Substitutions in a minibinder against a cichlid CARD domain-containing protein

The target was a CARD domain-containing protein from Cichlidae, or possibly one domain of it.

Target sequence: MLMAVRSQFMDIVSEPVLRRLLDKLLERRVIIDEEMDLGGADGRVNNARRVIDVVRRKGSQACSALIAALCEVDLFLSQELQLM

Starting binder: SKRREVRKYLRMARKVAKAALKEAIKRGKDPKKTKKAIKKNFKHFRSFLEDNVDDLTYKDIKTHFKRFVRFLAIKYIGSPELVDRYFREALAAN

Computed backbone of the complex, before any changes:
Amino acid sequence: MLMAVRSQFMDIVSEPVLRRLLDKLLERRVIIDEEMDLGGADGRVNNARRVIDVVRRKGSQACSALIAALCEVDLFLSQELQLM
Amino acid sequence: SKRREVRKYLRMARKVAKAALKEAIKRGKDPKKTKKAIKKNFKHFRSFLEDNVDDLTYKDIKTHFKRFVRFLAIKYIGSPELVDRYFREALAAN
């Protein structure tokens, strides 16, 4: 599921949504600080790619958690990506 | 200011939400359940804009409003064709 939407997610997710999504994933321990580099010079698209790729590599439960968190942060984007 | 822009789009979103509810009822949706659901969706839209106003560009605010309109048209009416109409009607009223 996340592989099918990877490019669209990277293209259209805004920085505030991405930041809030990351906060929820860290809070819920879906990812850890070592997996994320938020202090670098990387832009929005690269950070979105890093988040989705890290989550994908962690398996189906992590992917489901990302989808749930995204629906909480931005329900309307989640529908646009057909994740609900 | 961006806060004034958010207030403008919140007024537009309320009008769209009311229009979408009327259309959904006309098409056979349950009035009470649909009103509750649309009200919840509007609150989500409002909270997103208010909580992120300092981080959103003017383009981001407009884009999020368009997504909200599209969400209502698809979810409750099943007619994405109405997105452009609702968007134009909301802009013309404000």
């Amino acid at each position: 599921m996340l592989m099918a939407v990877r490019s669209q997610f990277m293209d259209i997710v805004s920085e505030p949504v991405l930041r809030r999504l990351l906060d929820k994933l860290l809070e819920r321990r879906v990812i850890i600080d070592e997996e994320m580099d938020l202090g670098g010079a990387d832009g929005r698209v690269n950070n979105a790619r890093r988040v989705i790729d890290v989550v994908r590599r962690k398996g189906s439960q992590a992917c489901s958690a990302l989808i749930a968190a995204l629906c909480e942060v931005d329900l309307f984007l989640s529908q646009e990506l057909q994740l609900m | 200011s961006k806060r004034r822009e958010v207030r403008k789009y919140l007024r537009m979103a309320r009008k769209v939400a009311k229009a979408a509810l009327k259309e959904a009822i006309k098409r056979g949706k349950d009035p009470k359940k649909t009103k509750k659901a649309i009200k919840k969706n509007f609150k989500h839209f409002r909270s997103f804009l208010e909580d992120n106003v300092d981080d959103l560009t003017y383009k981001d605010i407009k884009t999020h409003f368009k997504r909200f309109v599209r969400f209502l048209a698809i979810k409750y009416i099943g007619s994405p064709e109405l997105v452009d109409r609702y968007f134009r009607e909301a802009l013309a009223a404000n």

All structures and effects on binding described here were predicted by computer, and none was measured.

Mutant 1. With leucine in place of Asn52 in the starting binder, which served as the first template, predicted affinity was essentially unchanged. The asparagine, on helix 2, had only grazed the target's Pro16 and Arg20, whereas leucine rested against Arg20. Elsewhere, binder His64 traded its contact with target Phe76 for a hydrogen bond to Ser14, while a hydrogen bond to target Leu75 and a contact with Met84 disappeared. Gains and losses may have cancelled, and the substitution was not kept.

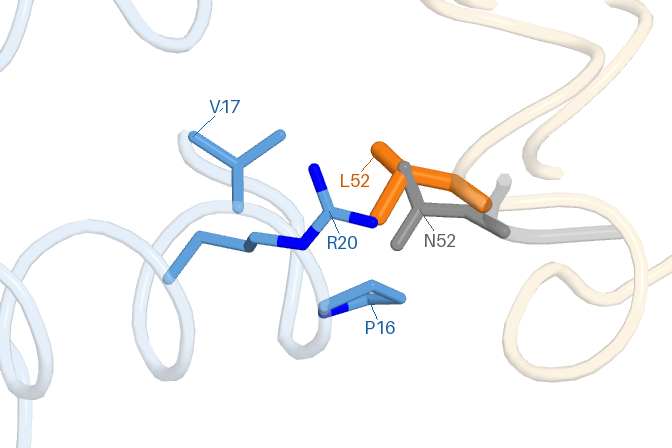
Leucine (orange) in place of the binder's Asn52 (gray), with target residues Pro16, Val17 and Arg20 in blue. Dashes in these pictures mark polar contacts in a single prediction; the text follows the consensus of the predictions, so the two can differ.

Mutant 2. Leucine in place of Arg67, on the binder's helix 3, was expected to enhance affinity. Arginine had formed a salt bridge with target Glu80. Leucine still touched that residue and also reached Phe76 and Leu77, while the binder's Arg70 took over the salt bridge. The design apparently gained hydrophobic packing without giving up the charge pair, although binder His44 lost its hold on target Leu75. This mutant became the template.

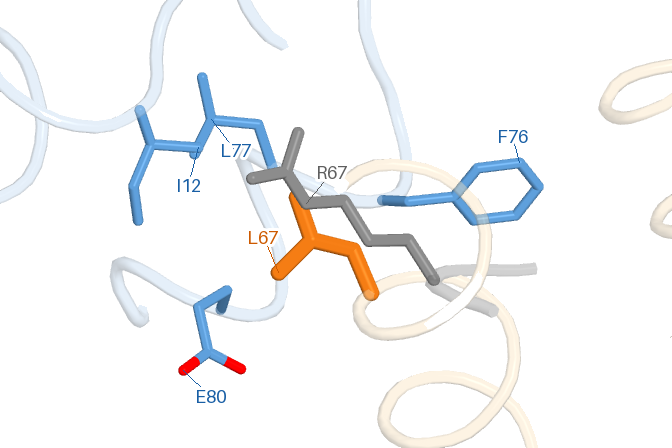
Leucine in place of Arg67, with the target's Ile12, Phe76, Leu77 and Glu80.

Mutant 3. Leucine in place of Thr63, also on helix 3, decreased predicted affinity sharply. It settled against target Ile12, which threonine had scarcely reached, and new hydrogen bonds formed elsewhere to target Ser14 and Gln79. However, the binder's His64 and Leu67 both came away from target Phe76. The bulkier side chain may have shifted the helix off that aromatic ring, and the template kept its threonine.

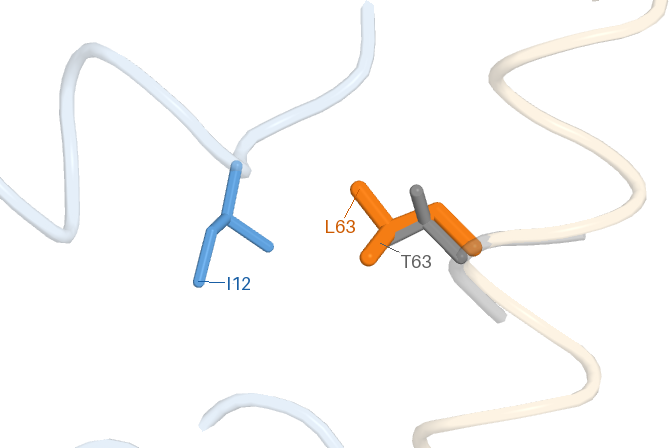
Leucine in place of Thr63, beside the target's Ile12.

Mutant 4. Valine in place of Ala20, together with glutamate in place of Asp55, left predicted affinity about where it was. Binder position 20, on helix 1, had no lasting contact with the target in either form. On helix 2, glutamate did what aspartate had done, lying against target Pro16 and pairing with Arg19. Neither substitution was carried forward.

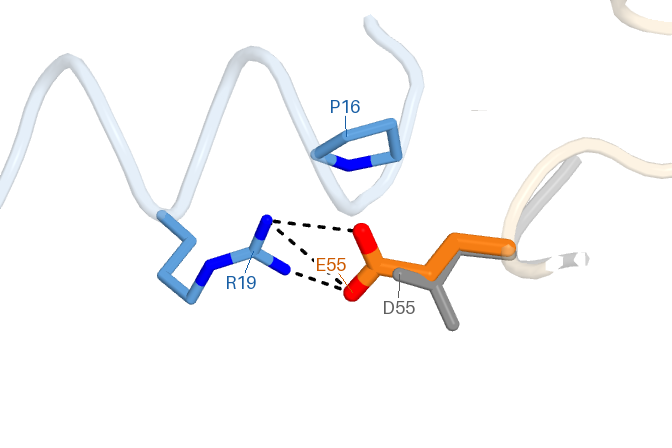
Glutamate in place of Asp55, with the target's Pro16 and Arg19.

Mutant 5. Methionine in place of Asn52 made no appreciable difference to predicted affinity. In this template the asparagine touched target Pro16, and the longer, flexible methionine extended that contact to Val17 and Arg20. As with leucine at this position, additional nonpolar contact brought no evident benefit, so the template stood.

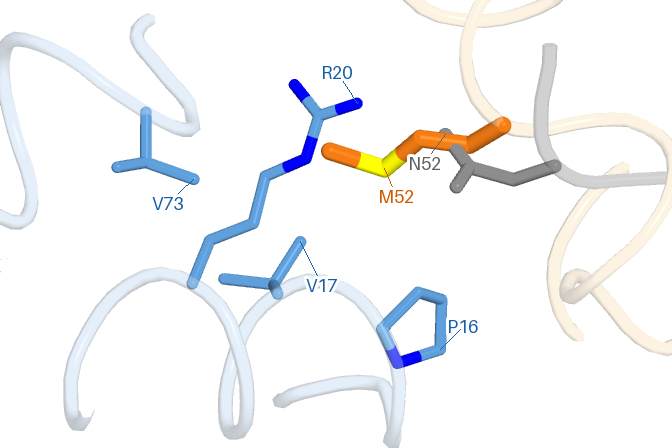
Methionine in place of Asn52, with the target's Pro16, Val17, Arg20 and Val73.

Mutant 6. Tyrosine in place of His44 and methionine in place of Leu56 were together expected to reduce affinity. On helix 2, tyrosine kept histidine's contact with target Phe76, added Leu75, and hydrogen-bonded to the backbone of Val73 and Leu75. Methionine, in a loop, touched target Pro16 just as leucine had. Meanwhile, binder Leu67 lost target Phe76 and picked up Ile12, and binder Lys59 came near the target's similarly charged Arg44. Either shift could have outweighed the new hydrogen bonds, but the cost could not be assigned to one substitution. Both were dropped.

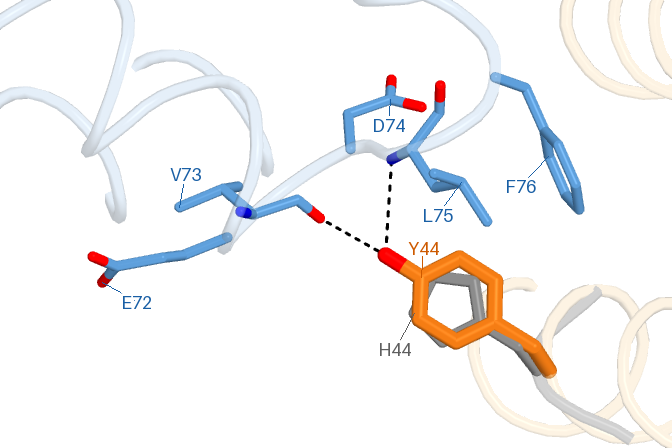
Tyrosine in place of His44, with the target's stretch from Glu72 to Phe76.

Mutant 7. With leucine in place of Phe48, on helix 2, predicted affinity increased. Phenylalanine had leaned on target Val17, whereas leucine lay against Asp74. Binder His44 gained a hydrogen bond to the backbone of target Val73 and a contact with Leu75, and binder His64 left target Phe76 to hydrogen-bond with Ser14. Leucine has no special attraction to aspartate, so the smaller side chain may have helped by letting its neighbours settle. This mutant became the new template.

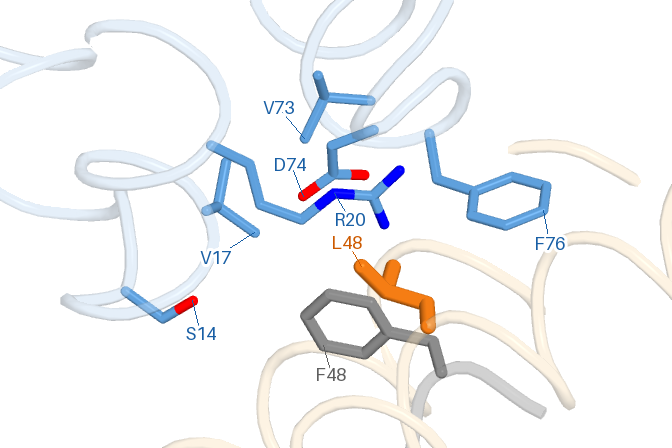
Leucine in place of Phe48, with target residues including Val17, Val73, Asp74 and Phe76.

Mutant 8. Histidine in place of Asn52, combined with glutamate in place of Asp55, had little effect on predicted affinity. Histidine added target Arg20 to the existing Pro16 contact, and glutamate preserved the salt bridge to target Arg19. Reaching Arg20 from binder position 52 again seemed to count for little, and the template was retained.

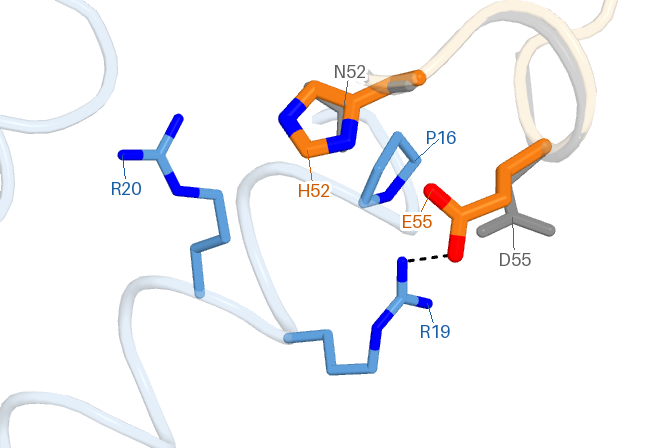
Histidine in place of Asn52 and glutamate in place of Asp55, with the target's Pro16, Arg19 and Arg20.

Mutant 9. With glutamine in place of Lys75 and arginine in place of Pro80, predicted affinity held steady. The lysine, on the binder's helix 3, had only brushed target Gln79, and glutamine made similarly faint contact with Gln79 and Met84. Binder position 80, on helix 4, had no stable partner on the target before or after. The pair was not adopted.

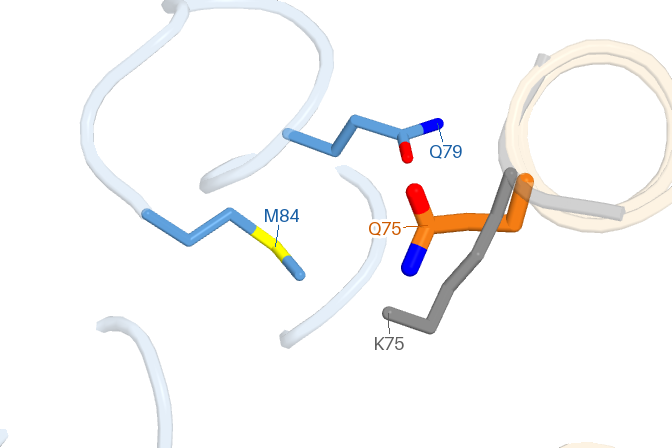
Glutamine in place of Lys75, with the target's Gln79 and Met84.

Mutant 10. Serine in place of Phe71 was expected to reduce affinity. From helix 3, the phenylalanine ring had spanned the target's Leu75, Phe76, Gln79 and Met84. Serine still touched Phe76 and made a hydrogen bond to Gln79, but it no longer reached Leu75 or Met84. A small polar group was probably poor compensation for a ring covering a largely hydrophobic patch, and Phe71 stayed in the template.

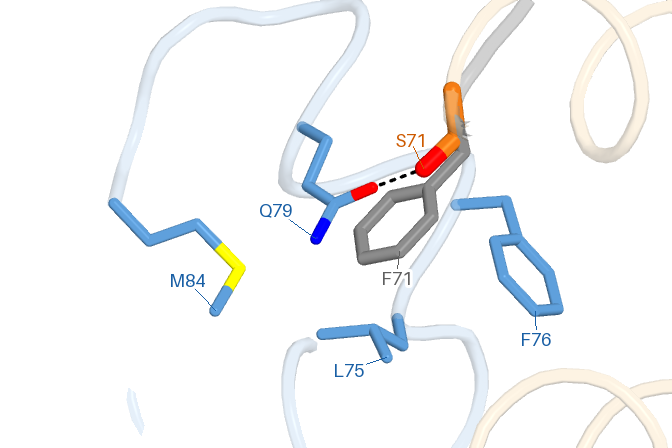
Serine in place of Phe71, with the target's Leu75, Phe76, Gln79 and Met84.

Mutant 11. Tyrosine in place of Leu67 led to a decrease in predicted affinity. It kept leucine's contacts with target Phe76 and Glu80 but exchanged Leu77 for Ile12. A new salt bridge between binder Asp51 and target Arg20 did not make up the difference. The long, flat ring perhaps fitted less well beside target Leu77 than branched leucine, which was retained.

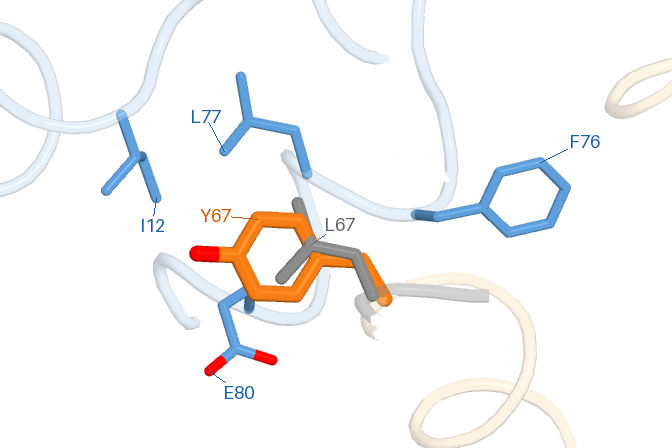
Tyrosine in place of Leu67, with the target's Ile12, Phe76, Leu77 and Glu80.

Mutant 12. Phenylalanine in place of Asp55, along with valine in place of Leu67, decreased predicted affinity. Phenylalanine stayed against target Pro16 but could not form the salt bridge with Arg19. The shorter valine held on to target Phe76 and Glu80 while falling short of Leu77. The missing charge pair, the missing packing or both could have been responsible, and neither substitution was kept.

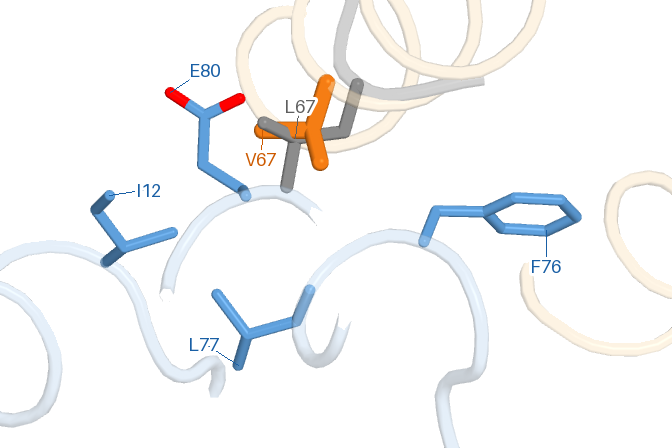
Valine in place of Leu67, with the target's Ile12, Phe76, Leu77 and Glu80.

Mutant 13. Glutamine in place of Lys75 and glycine in place of Val83 were together expected to enhance affinity. This time glutamine formed a hydrogen bond with target Gln79, a pairing that suits two amides, where lysine had made only glancing contact. Binder position 83, on helix 4, had no consistent target contact as valine or glycine. Because the same glutamine brought no gain in mutant 9, it could not take the credit alone, and glycine may have subtly altered how the helices sat. Both substitutions entered the template.

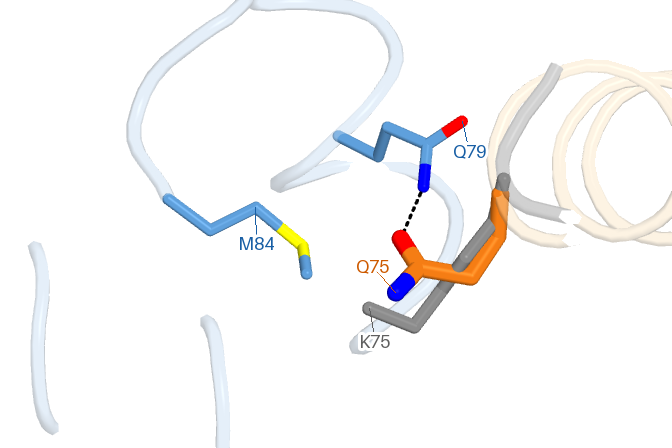
Glutamine in place of Lys75, alongside the target's Gln79 and Met84.

Mutant 14. Leucine in place of Ile74, on helix 3, left predicted affinity much the same. Both isomers lay against target Gln79, suggesting that the exact branching mattered little here. Binder Asn41 picked up a contact with target Phe76 to no apparent advantage, and the template did not change.

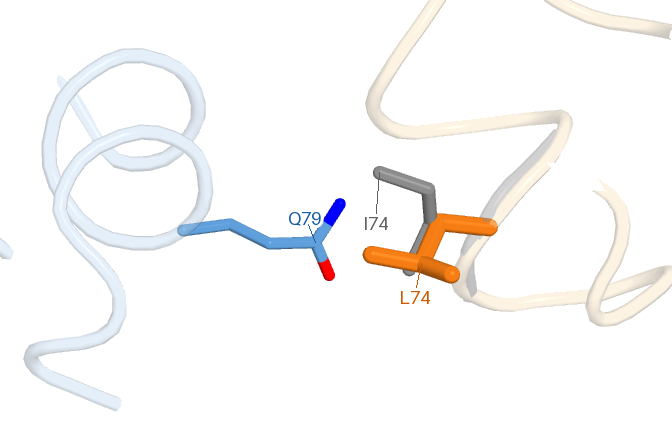
Leucine in place of Ile74, beside the target's Gln79.

Mutant 15. With leucine in place of Arg70, on helix 3, predicted affinity decreased steeply. Arginine had supplied the salt bridge to target Glu80 since mutant 2. The new mutant could not be placed reliably on the target, so its contacts were unknown, but leaving Glu80 without a positive partner was a plausible cause. The arginine was kept.

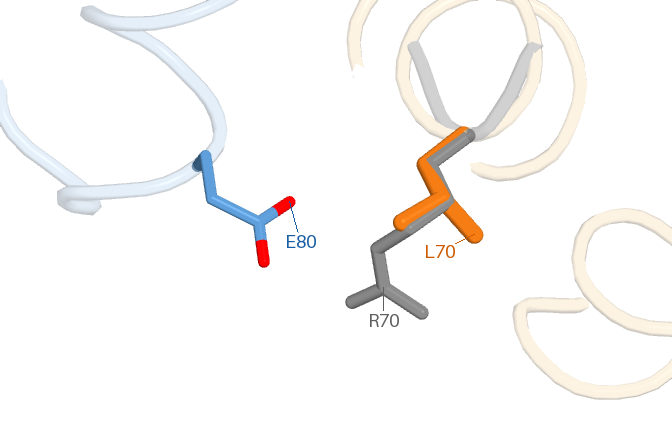
Leucine in place of Arg70, with the target's Glu80, shown by overlaying the mutant on the template's pose.

Mutant 16. Proline in place of Phe71 was expected to reduce affinity greatly. No trustworthy bound arrangement emerged, leaving only general chemistry as a guide. Proline removed the ring that had covered target Leu75, Phe76, Gln79 and Met84, and, lacking a backbone amide hydrogen, it may also have distorted helix 3. That would explain why it fared worse than serine. It was discarded.

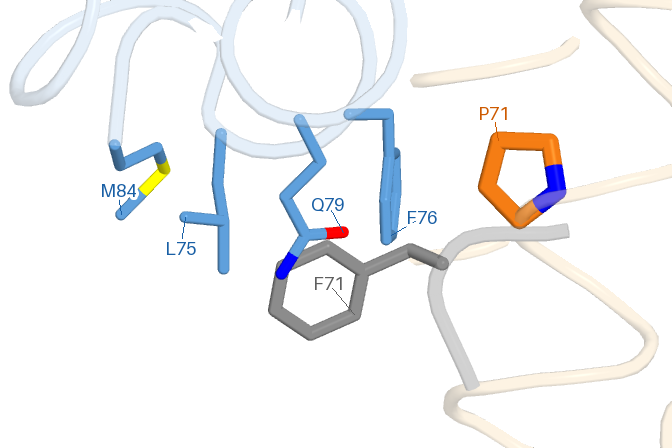
Proline in place of Phe71, with the target's Leu75, Phe76, Gln79 and Met84.

Mutant 17. Arginine in place of Leu48, paired with asparagine in place of Asp60, produced a large decrease in predicted affinity. Where leucine had rested on target Asp74, arginine hydrogen-bonded to the backbone of Val73 but brought its positive charge close to Arg20. Binder His44 also lost contact with target Leu75. On helix 3, asparagine touched target Ser14 as aspartate had. Charge repulsion seemed the likeliest explanation, although removing the negative charge at binder position 60 could have contributed. The template remained as it was.

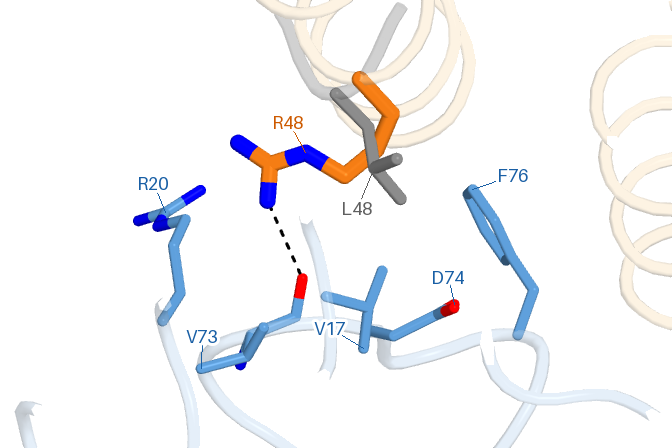
Arginine in place of Leu48, with the target's Val17, Arg20, Val73, Asp74 and Phe76.

Mutant 18. Glutamate in place of Asp55, on its own, was expected to have no real effect on affinity. The contact with target Pro16 and the salt bridge with Arg19 both persisted. In agreement with mutants 4 and 8, either acidic side chain appeared to serve, and aspartate stayed.

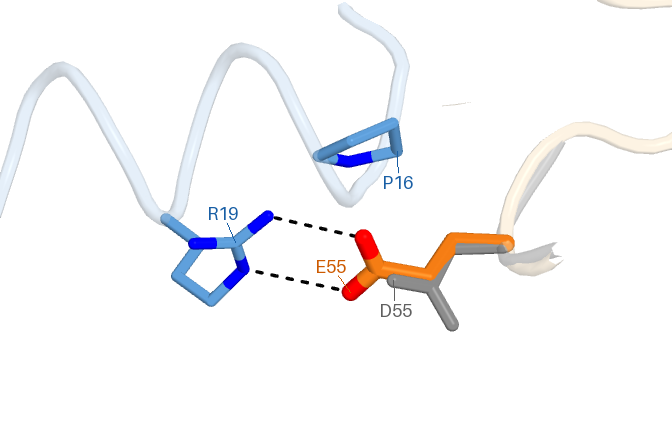
Glutamate in place of Asp55, alongside the target's Pro16 and Arg19.

The best design overall was mutant 13, with a predicted affinity far above that of the starting binder. It carried leucine in place of both Phe48 and Arg67, glutamine in place of Lys75 and glycine in place of Val83.

Final binder: SKRREVRKYLRMARKVAKAALKEAIKRGKDPKKTKKAIKKNFKHFRSLLEDNVDDLTYKDIKTHFKLFVRFLAIQYIGSPELGDRYFREALAAN

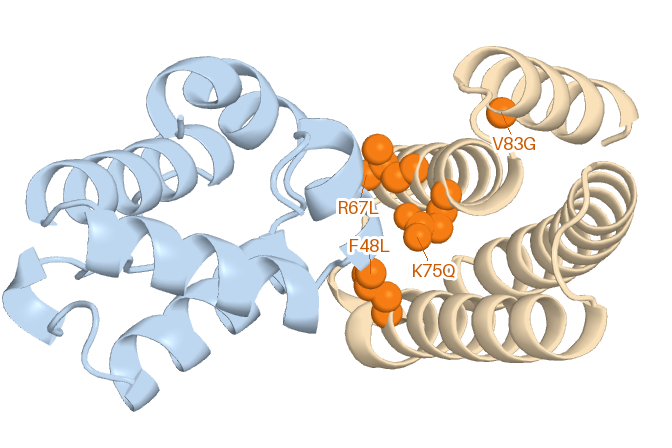
The whole final complex, with the target in pale blue, the binder in pale orange and the side chains that differ from the start as orange spheres.

Against this target, the predictions favored a hydrophobic cluster around its Phe76, built from the binder's His44, Phe45, Leu67, Phe68 and Phe71. Binder position 71 did best with a large aromatic ring. Position 67 did best with leucine, the only residue tried there that reached target Leu77, and at position 48 leucine was preferred to phenylalanine.

Around that cluster, the favored designs matched the target's charges, with binder Arg70 facing Glu80 and either acidic residue at binder position 55 facing Arg19. Glutamine at binder position 75, hydrogen-bonded to target Gln79, was favored in combination with glycine at 83. Binder positions 52 and 74 tolerated the substitutions tried but gained nothing from them.

The predictions argued against serine or proline at binder position 71, leucine at 63 or 70 and, less certainly, a positive charge at 48 near target Arg20. Extra contacts did not increase predicted affinity in any mutant where binder position 67 lost touch with the target's Phe76 or Leu77.